User: An arginine on a helix of the urea ABC transporter ATP-binding protein from Bacillota faces a nanobody's aspartates. What surrounds it?

Target: MMQVNDISVSYGAGPIVSHVSFEVVPEDKLIILGRNGVGKTTLLKGIMGILAIKGSLNFNNENITGYSTSQRSRCGLAYVPQGREIFPDLTVEENLQMGALSHPVHFKDKLAEVLEYFPILTEHMKRKGGVLSGGQQQQLAIARAFMGDPSILMLDEPTEGIQPNIVSHISSILTRYHQEKHVPLIVVEQNLKFARRLGNKFLIIQKGTIVAAGPIENLTNEVSIRYLSV

Starting nanobody: QVQLQESGGGLVQPGGSLRLSCAASGFEFSSNDMYWVRQAPEKGLEWVSTISDDGSNTYYKDSVKGRFTVSRDNAKNTLYLQMNSLKPEDAAQYYCATILYAGAQQFYRGQGTQVTVSS

Advisor: Nothing here is measured: structures and outcomes alike are computed predictions. Numbering runs sequentially along each chain, without an antibody scheme.

That arginine is target Arg74, salt-bridged to binder Asp33 and Asp53. The binder's Tyr35, Trp47, Thr50 and Tyr59 meet the target's Leu101 to Pro104 stretch, while CDR3 reaches target Ile50, Phe87 and Met98.

User: Could Ser52 to Trp in CDR2 give the binder a tighter hold?

Advisor: Yes, the predicted hold is tighter, and this becomes the baseline. Serine only grazes target Arg74, whereas tryptophan rests against Arg74 and His103 and hydrogen-bonds to the Ser102 backbone. Binder Asp33 and Tyr35 also gain bonds to target Ser102, though binder Asp53 loses one to target Ser68. The broad ring probably fills space that serine leaves empty.

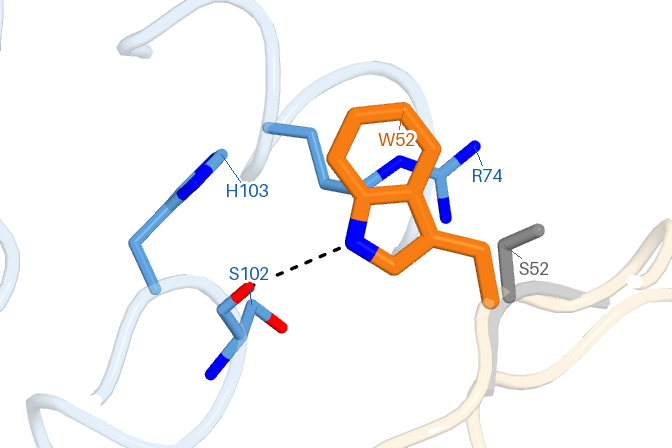
Ser52 to Trp, with the old side chain gray, the new one orange, and target Arg74, Ser102 and His103 blue. Here and below, any dashes link polar atoms that lie close in one sampled model; the text counts only contacts that most of the models share.

User: How does Asn32 to Lys in CDR1, together with Trp52 to Ser, change affinity?

Advisor: It lowers predicted affinity, so the baseline stays. Either residue at 32 merely brushes target Ser70. Ser52 gives up the ring's contacts, and the bonds to target Ser102 disappear. That reverses the previous round and points to the missing tryptophan, although lysine is not tested alone.

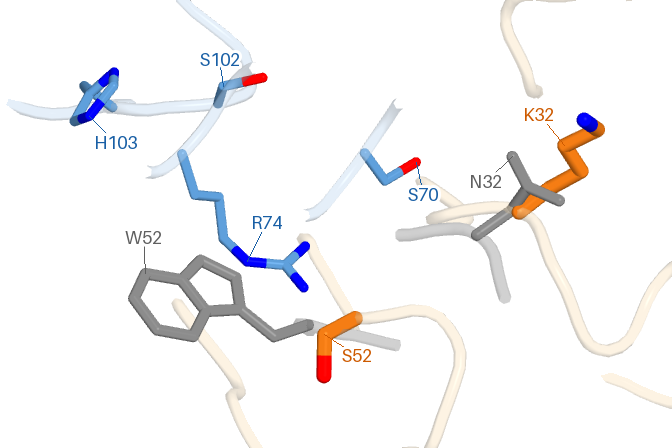
Trp52 to Ser and Asn32 to Lys, with target Ser70, Arg74, Ser102 and His103.

User: Imagine the baseline with only Tyr101 to Lys, in CDR3. How would affinity compare?

Advisor: It is predicted to be comparable, and tyrosine stays. Lysine still lies against target Ile50 and Thr69, presumably through its hydrocarbon stem. It adds a hydrogen bond to target Ser73 without evident benefit.

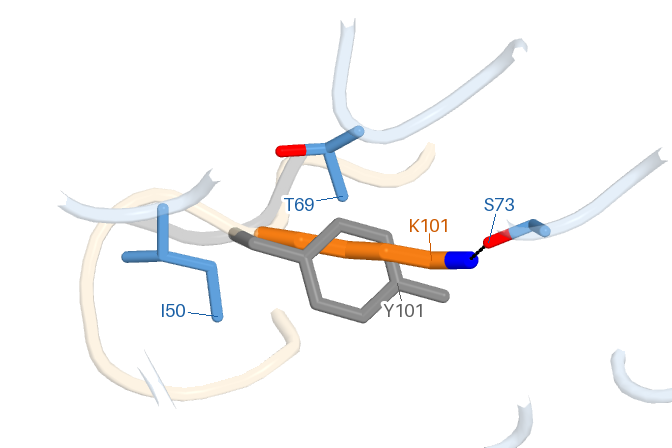
Tyr101 to Lys, with target Ile50, Thr69 and Ser73.

User: What consequence does Tyr101 to Arg have for binding?

Advisor: Essentially none in the prediction, so it is not kept. Arginine also covers target Ile50 and Thr69, suggesting that this patch accepts various long side chains and gives no reward for positive charge.

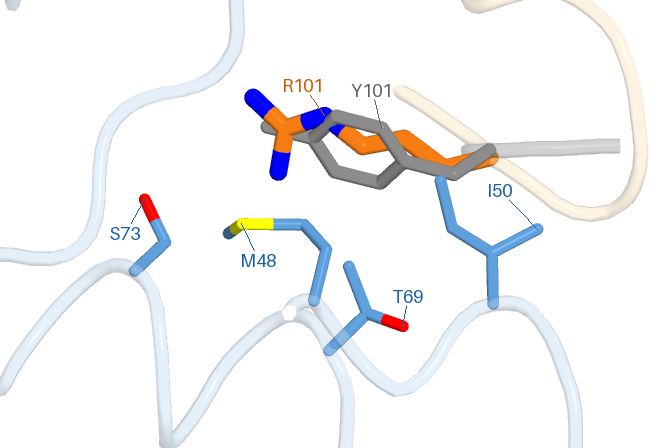
Tyr101 to Arg, with target Met48, Ile50, Thr69 and Ser73.

User: Could Asp33 to Ser in CDR1, with Tyr59 to Met in CDR2, tighten the hold?

Advisor: No, the modelled hold is far looser, and both are dropped. Ser33 loses the salt bridge to target Arg74 and the hydrogen bond to Ser102. Met59 keeps target Pro104 but no longer reaches Val105. Losing the charge pair is a plausible cause, but this round cannot separate the mutations.

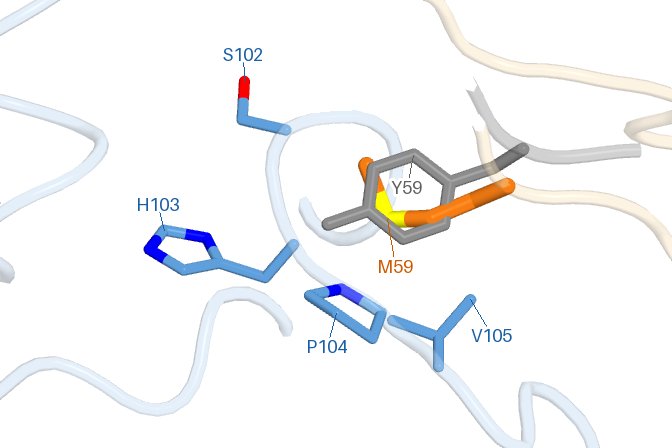
Tyr59 to Met, with target Ser102, His103, Pro104 and Val105.

User: How does Gln105 to Ile in CDR3 change affinity?

Advisor: It raises predicted affinity and joins the baseline. Glutamine's hydrogen bond to target Arg144 gives way to packing against target Pro81 and Phe87, plus a bond from the binder backbone to target Glu85. A branched hydrocarbon probably suits those nonpolar rings better than an amide does.

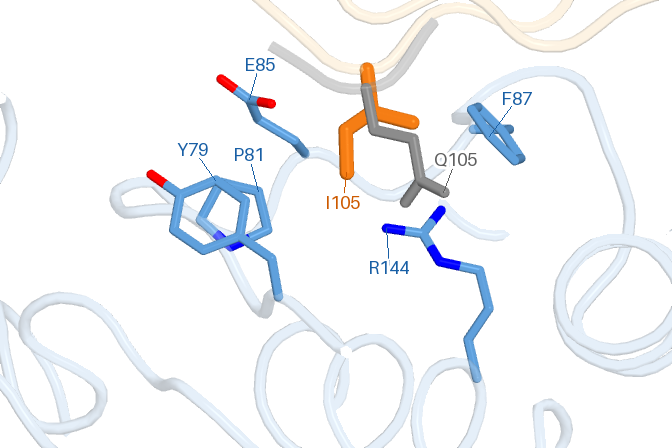
Gln105 to Ile, with target Tyr79, Pro81, Glu85, Phe87 and Arg144.

User: Suppose the only difference is Thr50 to Met, in CDR2. How would affinity compare?

Advisor: It is predicted to be much lower, so threonine stays. Threonine hydrogen-bonds to the backbone of target Leu101 and sits against Ser102. Methionine touches Leu101 but has no hydroxyl to offer, and binder Asp33 and Tyr35 lose their bonds to target Ser102. The longer chain seems to disturb a close polar fit, which new packing elsewhere does not offset.

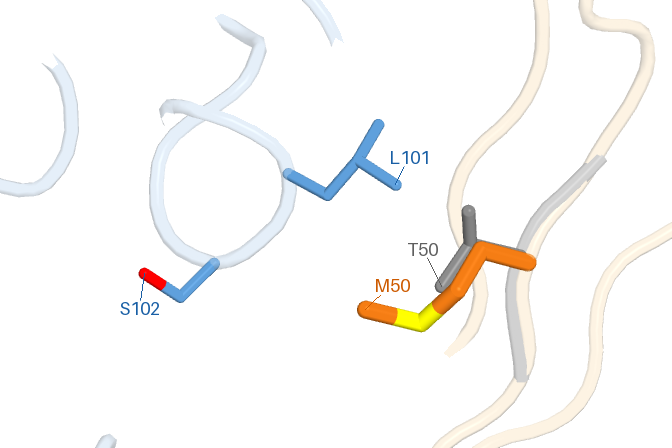
Thr50 to Met, with target Leu101 and Ser102 and the old binder laid onto the new pose.

User: What do Trp52 to Asp and, in CDR3, Gly103 to Trp do to binding?

Advisor: Predicted binding becomes far weaker, and neither is kept. Asp52 gains a salt bridge to target Arg74, but both it and binder Asp33 lack the former bonds to target Ser102. Trp103 makes a backbone hydrogen bond to target Lys45. Another acid near binder Asp33 and Asp53 may crowd negative charge, though the bulk at 103 could also contribute.

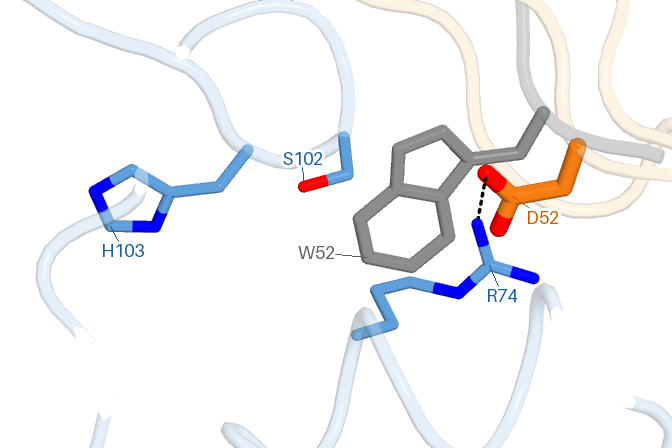
Trp52 to Asp, with target Arg74, Ser102 and His103.

User: Could Tyr101 to Trp with Gly103 to Glu give a tighter hold?

Advisor: Yes, the computed hold is tighter, and both enter the baseline. Trp101 keeps target Ile50 and Thr69 and extends to Tyr79 and Pro81, although binder Ile105 leaves that proline. Glu103, like glycine, only skims target Lys45 and Glu85, while binder Ala104 settles against Glu85. The wider ring is the likelier explanation, but neither mutation is isolated.

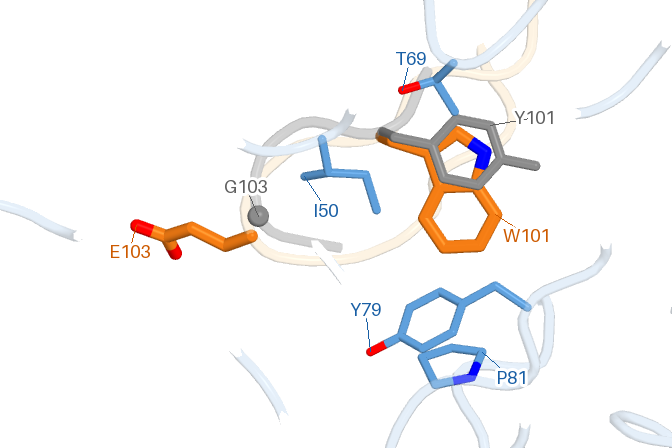
Tyr101 to Trp and Gly103 to Glu, with target Ile50, Thr69, Tyr79 and Pro81.

User: How does Ala104 to Ile in CDR3 affect affinity?

Advisor: Predicted affinity is about the same, and alanine stays. Both residues lean on target Glu85, and the extra hydrocarbon finds no new partner.

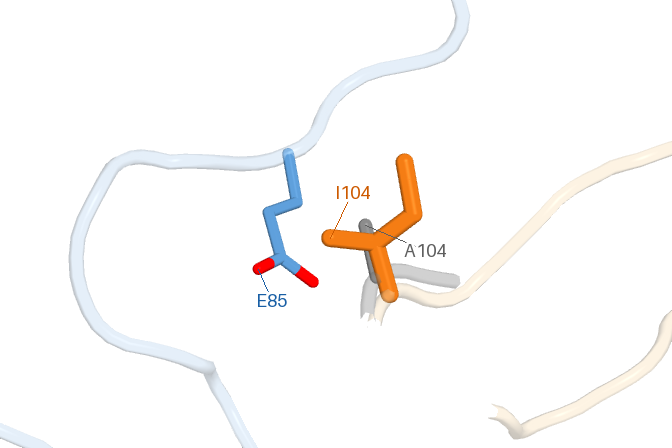
Ala104 to Ile, beside target Glu85.

User: Imagine Ala104 to Ser with nearby Gln106 to Val. How would that compare?

Advisor: Expected affinity is roughly unchanged, so the baseline stands. Ser104 eases away from target Glu85, and either residue at 106 hardly reaches target Phe87. Both side chains appear peripheral.

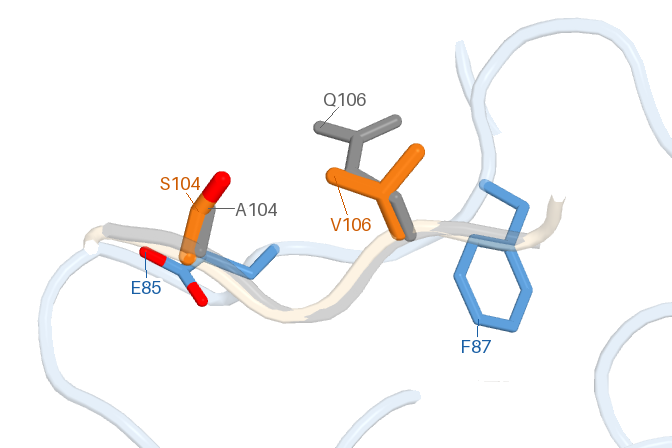
Ala104 to Ser and Gln106 to Val, with target Glu85 and Phe87.

User: What consequence does Phe107 to Ile in CDR3 have?

Advisor: Modelled binding weakens, so phenylalanine stays. Its ring spans target Phe87, Leu90 and Met98, whereas isoleucine misses Leu90. This hydrophobic patch seems to need reach as well as nonpolar character.

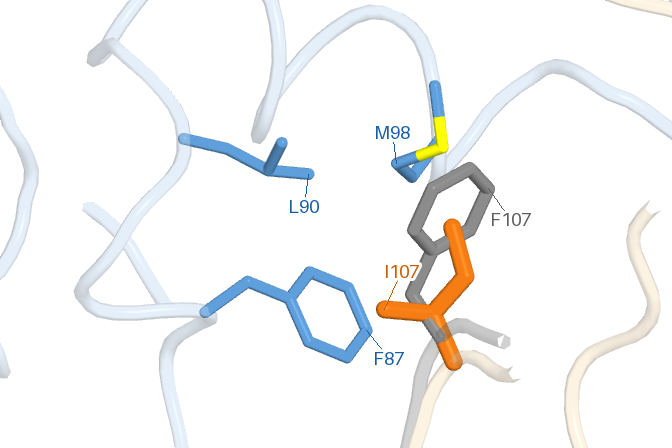
Phe107 to Ile, with target Phe87, Leu90 and Met98.

User: Could Tyr35 to Met in CDR1 tighten the hold?

Advisor: No, the predicted hold is much looser, and tyrosine stays. Methionine preserves contact with target Leu101 but loses the hydrogen bond to Ser102. Binder Trp52 also loses its bond to that serine, and binder Leu45 its backbone bond to target Gln97. Tyrosine's rigid ring and hydroxyl may steady the surrounding network.

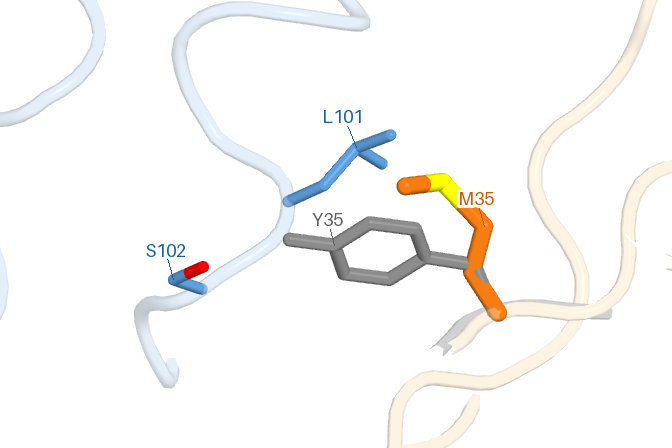
Tyr35 to Met, with target Leu101 and Ser102.

User: How does Ser31 to Gly in CDR1, with Phe107 to His, change affinity?

Advisor: It sharply lowers predicted affinity, and both are dropped. Position 31 remains at the fringe of target Ser68 and Ser70. His107 keeps target Phe87 but loses Leu90 and Met98, and binder Tyr35 and Trp47 lose hydrogen bonds. A polar ring probably suits this patch poorly, though glycine's flexibility may share the blame.

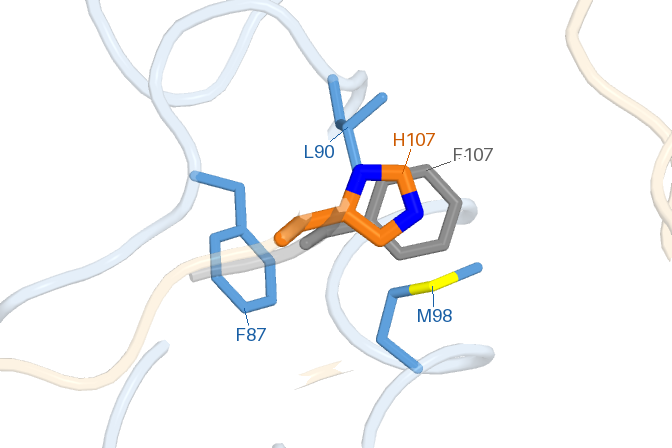
Phe107 to His, with target Phe87, Leu90 and Met98.

User: Picture the baseline with just Asp33 to Leu. How would affinity compare?

Advisor: Computed affinity is far lower, so aspartate stays. Leucine touches target Ser102 but can neither hydrogen-bond to it nor pair with Arg74's charge. Binder Tyr35 loses its bond to that serine too, and new bonds to target Ser68 and Gln71 do not compensate. Together with the round containing Ser33, this suggests that the carboxylate itself matters.

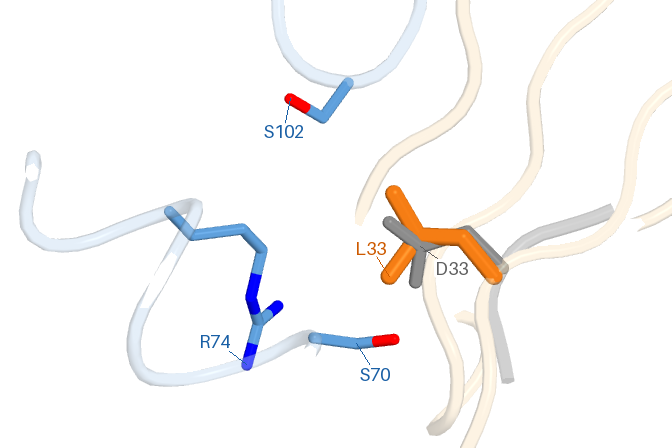
Asp33 to Leu, with target Ser70, Arg74 and Ser102.

User: What does Ser31 to Gln do to binding?

Advisor: Predicted binding is essentially unchanged, and serine stays. Despite its length, glutamine makes only glancing contact with target Ser68 and Ser70, just as serine does.

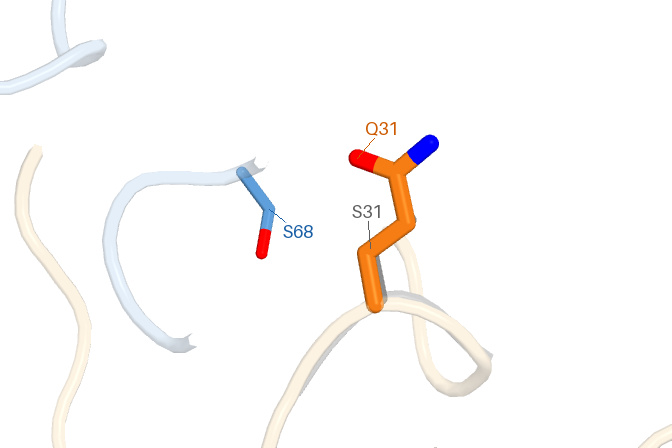
Ser31 to Gln, beside target Ser68.

User: Which variant ranks highest overall?

Advisor: The one carrying Ser52 to Trp, Tyr101 to Trp, Gly103 to Glu and Gln105 to Ile. It is predicted to bind far better than the start, with a confidently modelled interface.

Final nanobody: QVQLQESGGGLVQPGGSLRLSCAASGFEFSSNDMYWVRQAPEKGLEWVSTIWDDGSNTYYKDSVKGRFTVSRDNAKNTLYLQMNSLKPEDAAQYYCATILWAEAIQFYRGQGTQVTVSS

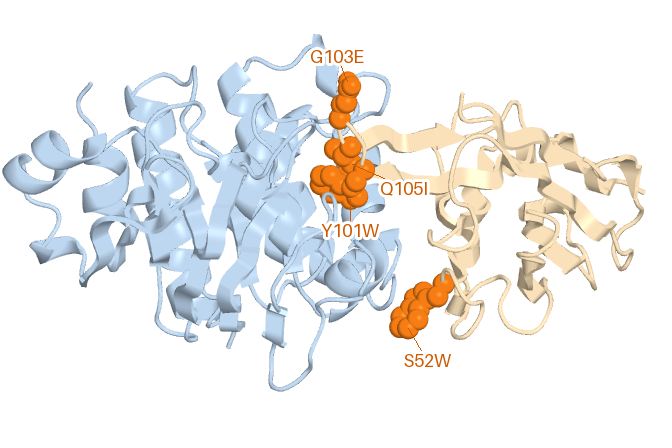
The whole final complex, with the target pale blue, the binder pale orange and side chains that differ from the start as orange spheres.

User: What does this target want from a binder?

Advisor: Around target Arg74, Leu101 and Ser102, the predictions favor a precise polar network: the binder's carboxylate at 33, the hydroxyls of Tyr35 and Thr50, and tryptophan at 52. Binder Asp53, Tyr59 and framework residues Leu45 and Trp47 add contacts, though none is varied alone.

In CDR3 they favor nonpolar coverage: Ile105 against target Phe87, and Phe107 across target Phe87, Leu90 and Met98. Binder position 101 accepts several long side chains, with tryptophan ranking best when accompanied by Glu103. Positions 31, 104 and 106 look more tolerant.

The predictions argue against removing the charge at 33, putting methionine at 35 or 50, shrinking Trp52, or making 107 smaller or more polar. An added hydrogen bond or salt bridge does not rescue any variant here that disrupts the network around target Ser102.